Side-chain changes in a nanobody designed against a Fic-like domain protein

The target is the Filamentation induced by cAMP protein Fic-like C-terminal domain-containing protein from Eubacteriales.

Target sequence: MVAGDQAPPQAPPAAESEEEQQRIRKILEFCITPKSRQEIQAFIEIKDAKHFRLRILNPLIKGGLLKLTIPDKPTSPNQRYFS

Starting nanobody, numbered sequentially rather than by an antibody scheme: EVQLVESGGGLVQAGGSLRLSCAASGFTVSRNNMGWYRQAPGKQRVVVASIIRAGFTYYPDSVKGRFTISRDNAKNTVYLQMNSLKPEDTAVYYCAKIGDDFDPERDHWGQGTQVTVSS

Folding the sequences together gives this model.
Amino acid sequence: MVAGDQAPPQAPPAAESEEEQQRIRKILEFCITPKSRQEIQAFIEIKDAKHFRLRILNPLIKGGLLKLTIPDKPTSPNQRYFS
Amino acid sequence: EVQLVESGGGLVQAGGSLRLSCAASGFTVSRNNMGWYRQAPGKQRVVVASIIRAGFTYYPDSVKGRFTISRDNAKNTVYLQMNSLKPEDTAVYYCAKIGDDFDPERDHWGQGTQVTVSS
Repeated sequence: MVAGDQAPPQAPPAAESEEEQQRIRKILEFCITPKSRQEIQAFIEIKDAKHFRLRILNPLIKGGLLKLTIPDKPTSPNQRYFS
Repeated sequence: EVQLVESGGGLVQAGGSLRLSCAASGFTVSRNNMGWYRQAPGKQRVVVASIIRAGFTYYPDSVKGRFTISRDNAKNTVYLQMNSLKPEDTAVYYCAKIGDDFDPERDHWGQGTQVTVSS
């Protein structure tokens, strides 16, 4: 939701926020069945693996929106993620 | 310096409501992942509500439908509205700023506020 600021100078942040929200919705829908990190990254077409991990994937995990199939080994190469 | 100060805890009868507040300083709550956690005596600290930067929220099944996390950006404050409280909700409640990796040193915690639900 936009914070009530004036239209043109805030449009890029609001558009980026809405784009981020749509990306997250797509990830959560895709992960109804468990997916690997690589599958999720490829699905949303983000090239930068570090950016994907730190800015997109990890917030969803730490926020509880994605669950881990191997919860006691968060960095396992066999890890899969589901909503 | 990051600081988180919880308030609003207390003693309440089962079925009652409380609203916890978390006043934050040193960072902007709306640009960060925030959460409410609780720790009952002898138990591990567990999440009861979270809100990520993009505004999506998460609640475990034990509190879903009863607890609501929200942010007031003008006051730089996070809230936890707790309704239909049960004795098993008795715990110390912590506000947290959650870092974007798994290094626990990047997470910041308040001192906690006690919530006691009597039957």

All structures and binding effects here are model predictions, and experiments might show otherwise.

1. The binder is altered by p.Ile98Leu in CDR3, where the isoleucine rests against target Lys62. Its predicted grip on the target tightens, and this mutant becomes the working design. Leu98 only grazes Lys62, while binder Phe56 gains contact with target Leu28 and binder Asp100 loses its salt bridge to target Arg55. These mixed effects do not clearly explain the gain.

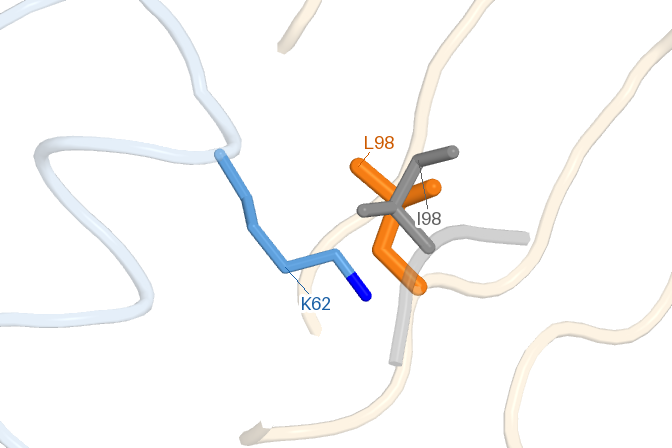
The p.Ile98Leu change beside target Lys62, with the old side chain gray, the new one orange and the target residue blue. Here and below, any dashes link polar atoms that lie close in one sampled model; only those that persist from model to model count as bonds in the text.

2. In p.Ile52Thr/p.Phe102Leu, the CDR2 isoleucine being replaced touches target Leu65, and the CDR3 phenylalanine lies against target Asn58, Ile61 and Lys62. Due to this pair, the modelled interaction is undermined, so the working design stands. The pose shifts, Thr52 only brushes target Ile24, Leu60 and Leu65, and binder Phe56 loses Leu65. Leu102 keeps the old partners, which casts suspicion on the small, polar threonine, although this mutant cannot separate the changes.

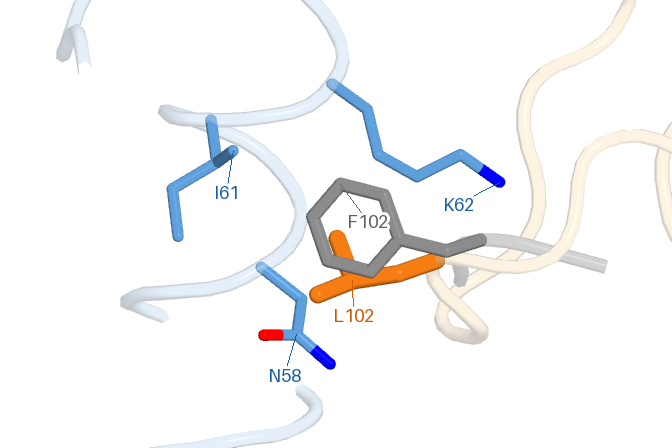
The p.Phe102Leu change with target Asn58, Ile61 and Lys62.

3. The change p.Ala54Gly removes the methyl group from a CDR2 residue that touches target Glu20 and makes a backbone hydrogen bond to target Gln21. The binder carrying it is predicted to underperform the working design and is set aside. In a shifted pose, Gly54 scarcely reaches target Glu16 and Gln21, though binder Arg71 gains a salt bridge to Glu16. Glycine probably costs both packing and loop rigidity.

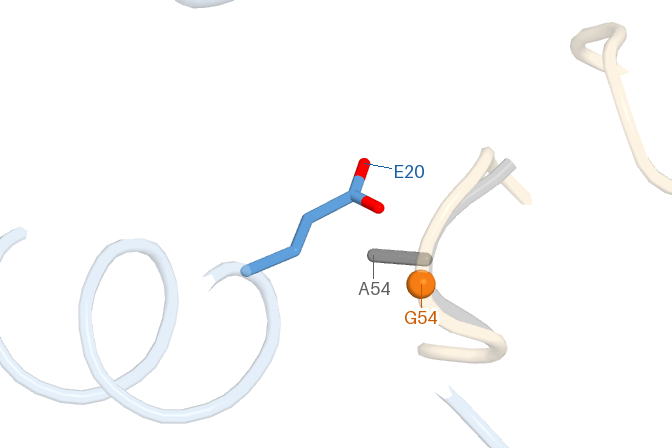
The p.Ala54Gly change near target Glu20, with the old binder laid onto the new pose.

4. With p.Phe56Gln, an amide replaces a CDR2 ring that spans target Gln21, Ile24, Arg25, Leu28 and Leu65. This change disfavors predicted binding and is not kept. Gln56 retains only Ile24 and Leu65, although the salt bridge from binder Asp100 to target Arg55 returns. A flexible, polar side chain probably covers this largely nonpolar surface less well than a broad ring.

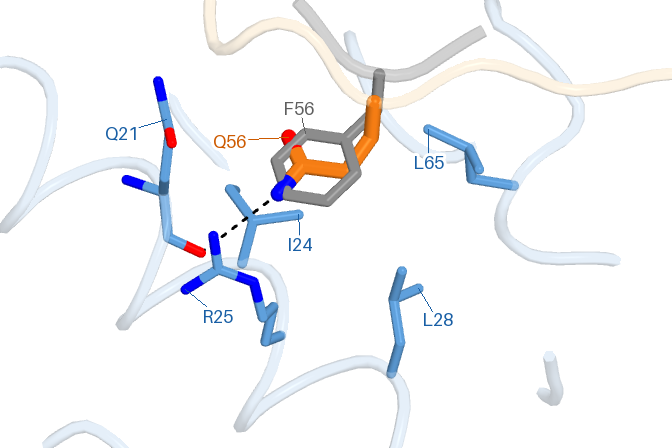
The p.Phe56Gln change with target Gln21, Ile24, Arg25, Leu28 and Leu65.

5. The mutant p.Ala54Lys/p.Asp100Phe alters the alanine beside target Glu20 and Gln21, along with a CDR3 aspartate that touches target Leu54 and makes a backbone hydrogen bond to target Asn58. It is expected to be a far poorer binder than the working design, which stays. No reliable bound arrangement emerges, so contacts cannot explain the loss, and neither change can be singled out.

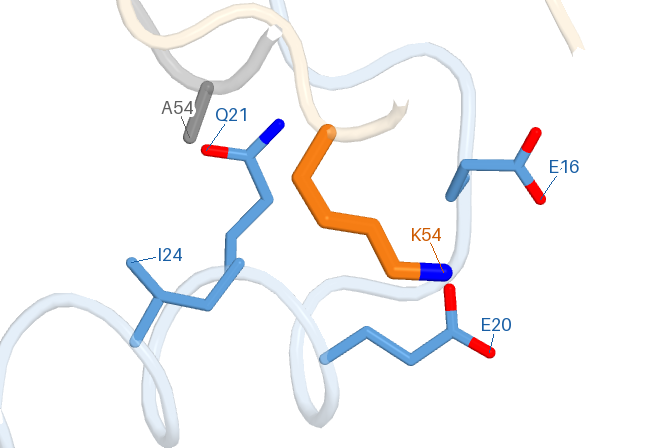
The p.Ala54Lys change with target Glu16, Glu20, Gln21 and Ile24.

6. The binder is altered by p.Phe56Tyr/p.Gly99Ala, affecting the ring over the target's Ile24 patch and a CDR3 glycine whose backbone hydrogen-bonds to target Lys62. Its computed grip loosens, and the pair is dropped. The pose moves, and Tyr56 hydrogen-bonds to the backbone of target Gln21 but loses target Arg25, while Ala99 keeps the bond to Lys62. Either the added hydroxyl or the added methyl could be disturbing the fit.

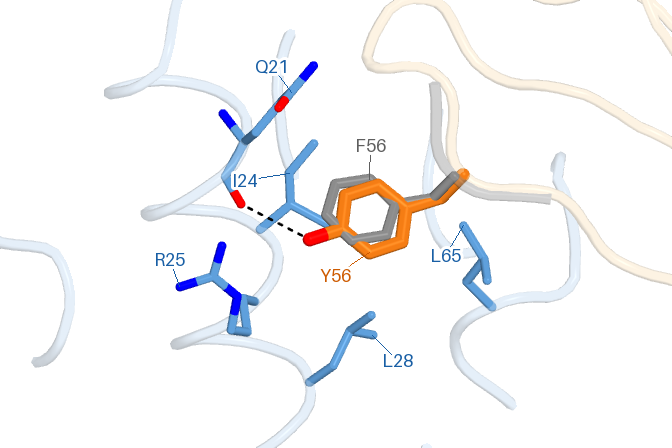
The p.Phe56Tyr change with target Gln21, Ile24, Arg25, Leu28 and Leu65.

7. Here p.Phe102Leu comes alone, replacing the ring against target Asn58, Ile61 and Lys62. The predicted strength of the interaction is essentially undisturbed, and the working design keeps Phe102. Leucine reaches the same partners in a shifted pose, and binder Asp100 regains its salt bridge to target Arg55. An aromatic ring thus seems unnecessary here, which points to p.Ile52Thr as the likely liability in mutant 2.

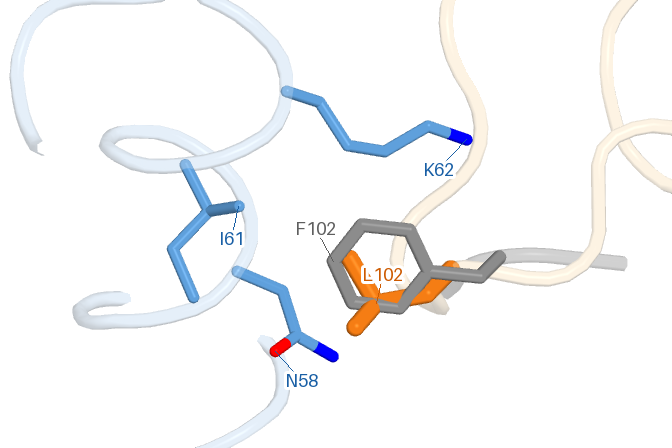
The p.Phe102Leu change beside target Asn58, Ile61 and Lys62.

8. The pair p.Phe56Leu/p.Phe102Tyr replaces the ring over the target's Ile24 patch and the ring beside target Asn58, Ile61 and Lys62. This binder underperforms the working design in modelled binding and is not carried forward. As the pose shifts, Leu56 gives up target Leu28 and Leu65, and Tyr102 settles against target Ile61 and Pro74. Leucine's shorter reach is a plausible cause, but the tyrosine may contribute.

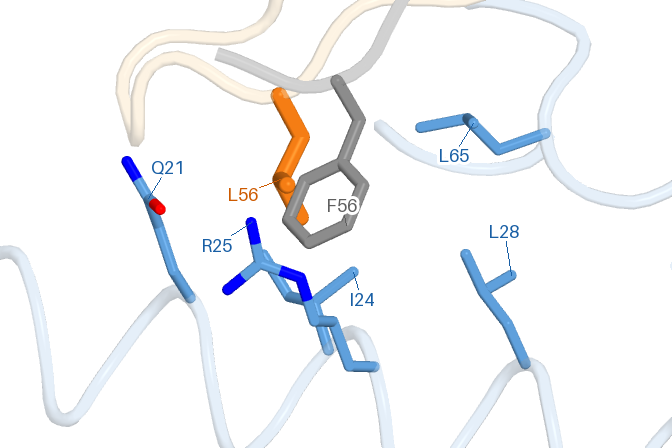
The p.Phe56Leu change with target Gln21, Ile24, Arg25, Leu28 and Leu65.

9. The change p.Phe56Asp puts a carboxylate where the ring meets target Gln21, Ile24, Arg25, Leu28 and Leu65. It strongly disfavors predicted binding and is discarded. The mutant cannot be placed on the target with confidence. Despite the nearby arginine, a short, charged side chain probably pays heavily for shedding water against isoleucine and leucines.

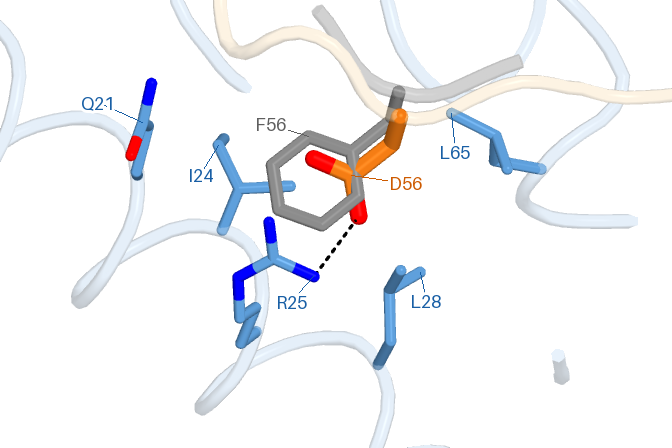
The p.Phe56Asp change with target Gln21, Ile24, Arg25, Leu28 and Leu65.

10. In p.Ala54Leu, the CDR2 alanine next to target Glu20 and Gln21 receives a longer side chain. The prediction is a better binder, which becomes the working design. Binder Leu54 keeps the Glu20 contact and the backbone bond to Gln21 and also reaches target Ile24, although binder Phe56 loses target Leu65. The order of glycine, alanine and leucine suggests that added nonpolar surface helps here.

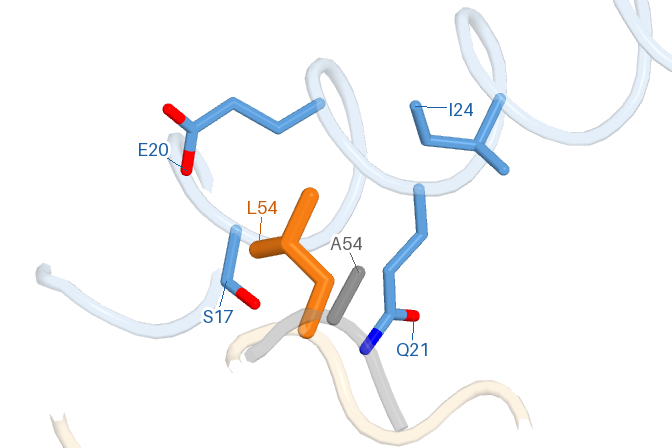
The p.Ala54Leu change with target Ser17, Glu20, Gln21 and Ile24.

11. The binder is altered by p.Arg53Phe/p.Phe102Leu. Its CDR2 arginine forms a salt bridge with target Glu20 but lies near the like charge of target Arg55, while its Phe102 touches target Asn58, Ile61 and Lys62. The predicted grip tightens, and both changes enter the working design. Phe53 nestles among target Ile24, Ile56, Pro59 and Leu60, and Leu102 keeps Asn58 and Ile61. Binder Ile52 gains target Leu60, and framework Tyr37 hydrogen-bonds to the Lys62 backbone. Since p.Phe102Leu alone is about neutral in mutant 7, the gain probably comes from Phe53 filling a hydrophobic patch and removing a charge repulsion.

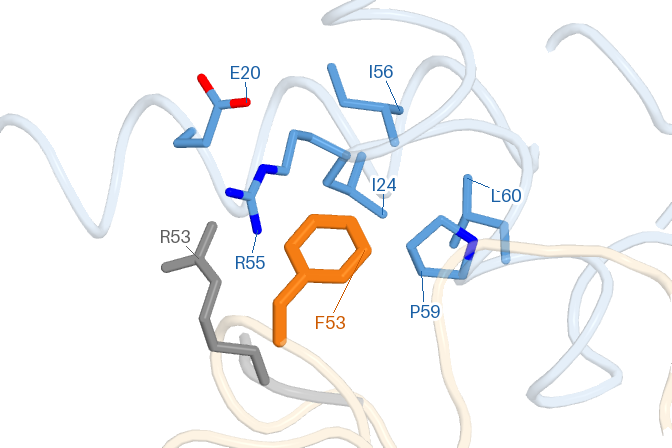
The p.Arg53Phe change with target Glu20, Ile24, Arg55, Ile56, Pro59 and Leu60.

12. The change p.Asp103Leu replaces a CDR3 aspartate that only skims target Lys62. Due to this substitution, the computed interaction is undermined, and the aspartate stays. Leu103 is just as peripheral, yet binder Gly99 loses its backbone bond to Lys62 and binder Asp100 loses target Leu54. The aspartate may help shape the loop, so a residue with little direct contact can still matter.

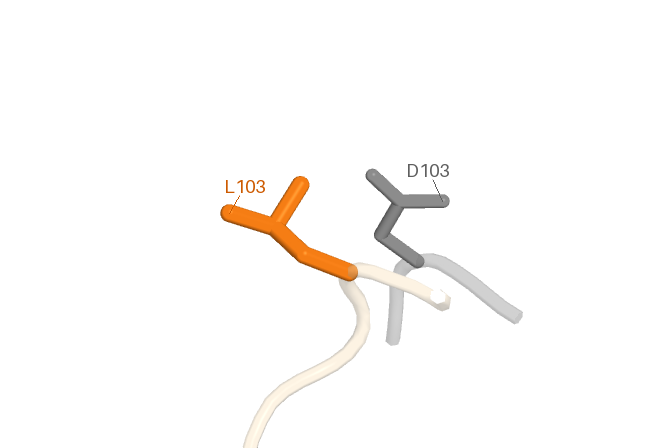
The p.Asp103Leu change, with no target residue near enough to be drawn.

13. In p.Ser50Asp/p.Gly99Ala, the original CDR2 serine sits against target Gly63 and hydrogen-bonds to its backbone, while the glycine makes a backbone bond to target Lys62. The binder carrying this pair falls far below the working design in predicted binding and is dropped. No dependable pose is found. A carboxylate pressed against the target backbone could be costly, but the effect of Ala99 is not isolated.

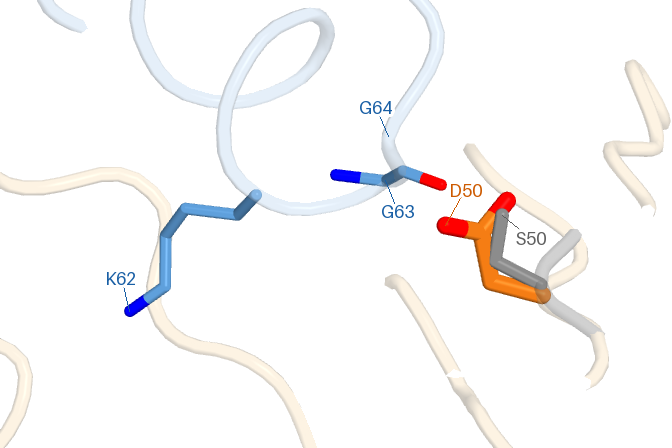
The p.Ser50Asp change with target Lys62, Gly63 and Gly64, the mutant laid onto the earlier design's pose.

14. With p.Asp101Gly, a CDR3 residue that bonds through its backbone to target Lys62 loses its side chain. This disfavors modelled binding, so Asp101 remains. Gly101 keeps that bond, but binder Tyr37 and Gly99 lose theirs to Lys62, and binder Asp100 parts from target Leu54. A more flexible loop probably holds these residues less well against the target.

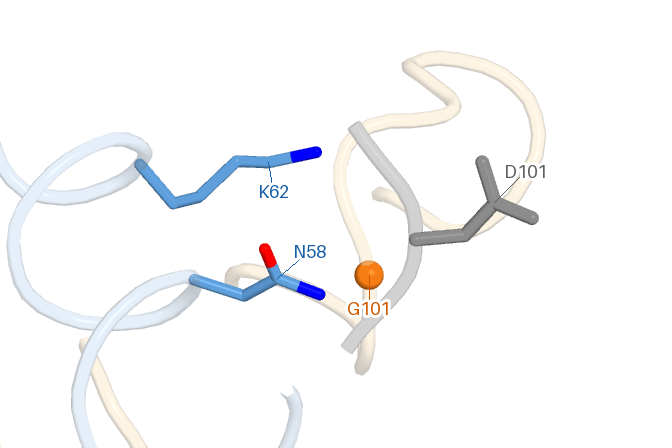
The p.Asp101Gly change with target Asn58 and Lys62.

15. The change p.Ser50Asn places an amide where the serine touches and hydrogen-bonds to target Gly63. The mutant is expected to be a much poorer binder than the working design and is not kept. Asn50 preserves those contacts, and binder Leu102 gains target Lys62, but binder Tyr37 and Gly99 lose their bonds to Lys62 and binder Phe53 loses target Leu60. Together with mutant 13, this suggests a space too tight for a larger side chain, charged or not.

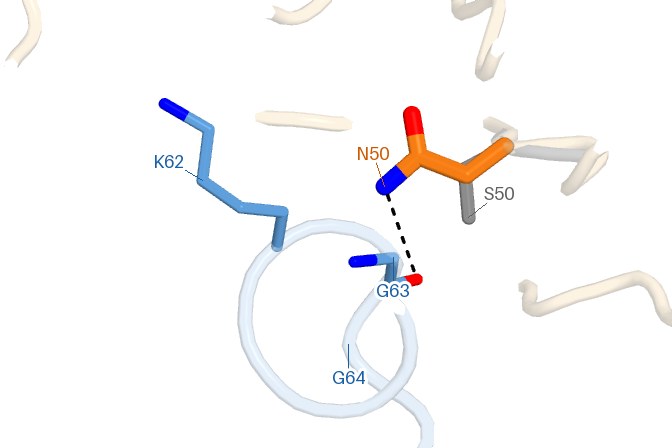
The p.Ser50Asn change with target Lys62, Gly63 and Gly64, the old binder laid onto the new pose.

16. The binder is altered by p.Phe53Arg/p.Leu98Ile, restoring the starting residues where the ring meets target Ile24, Ile56, Pro59 and Leu60 and the leucine now rests on target Lys62. Its predicted grip loosens greatly, and the working design stands. Arg53 recovers the salt bridge to target Glu20 but leaves the hydrophobic patch, and binder Ile52 loses Leu60. Ile98 still touches Lys62, so the missing ring is the likelier main cause, though both changes may contribute.

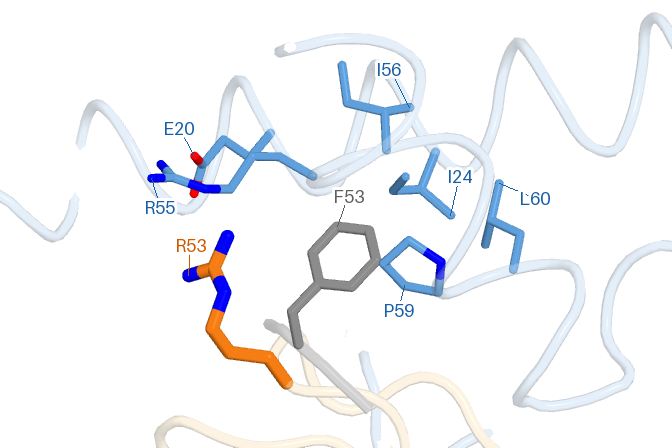
The p.Phe53Arg change with target Glu20, Ile24, Arg55, Ile56, Pro59 and Leu60.

17. The change p.Phe53Tyr adds a hydroxyl to the ring lying among target Ile24, Ile56, Pro59 and Leu60. Due to this addition, the modelled interaction is severely undermined, and Phe53 is retained. Tyr53 makes only glancing contact with target Arg55, binder Ile52 loses Leu60, and binder Tyr37 loses its bond to target Lys62. The patch apparently offers the hydroxyl no room or no polar partner, so the whole ring is displaced.

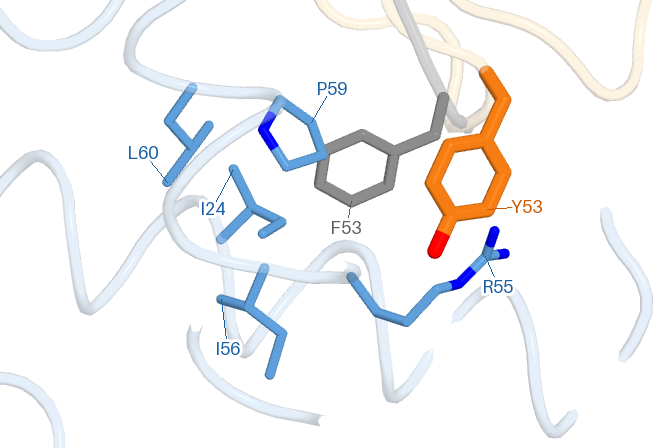
The p.Phe53Tyr change with target Ile24, Arg55, Ile56, Pro59 and Leu60.

The best design of the series is mutant 11, which carries p.Arg53Phe/p.Ala54Leu/p.Ile98Leu/p.Phe102Leu relative to the start. It is predicted to bind far better than the starting nanobody, and its interface is modelled with confidence.

Final sequence: EVQLVESGGGLVQAGGSLRLSCAASGFTVSRNNMGWYRQAPGKQRVVVASIIFLGFTYYPDSVKGRFTISRDNAKNTVYLQMNSLKPEDTAVYYCAKLGDDLDPERDHWGQGTQVTVSS

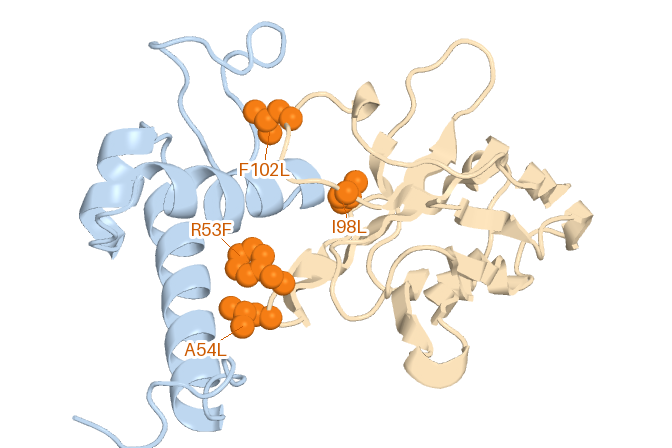
The whole final complex, with the target pale blue, the binder pale orange and the side chains that differ from the start as orange spheres.

The predictions favor a binder whose CDR2 presents hydrophobic side chains to the target's helices. Phenylalanine at binder position 53 suits the patch of target Ile24, Ile56, Pro59 and Leu60, and phenylalanine at 56 covers target Gln21, Ile24 and Arg25. Leucine is preferred to alanine or glycine at 54, and isoleucine appears preferable to threonine at 52. Position 50 favors a small serine against target Gly63, while binder Tyr58, which is never varied, lies along target Gly63, Gly64 and Leu65.

The rest of the predicted interface centers on target Lys62, held by hydrogen bonds from binder Tyr37, Gly99 and Asp101 and a salt bridge from binder Asp107. Beside it, binder Asp100 makes a backbone bond to target Asn58. Leucine is favored at binder position 98, and either leucine or phenylalanine serves at 102.

The predictions argue against polar or charged groups at binder positions 53 and 56, a larger side chain at 50, glycine at 54 or 101, and leucine in place of Asp103. At position 53 in particular, they favor a close nonpolar fit over a salt bridge to target Glu20.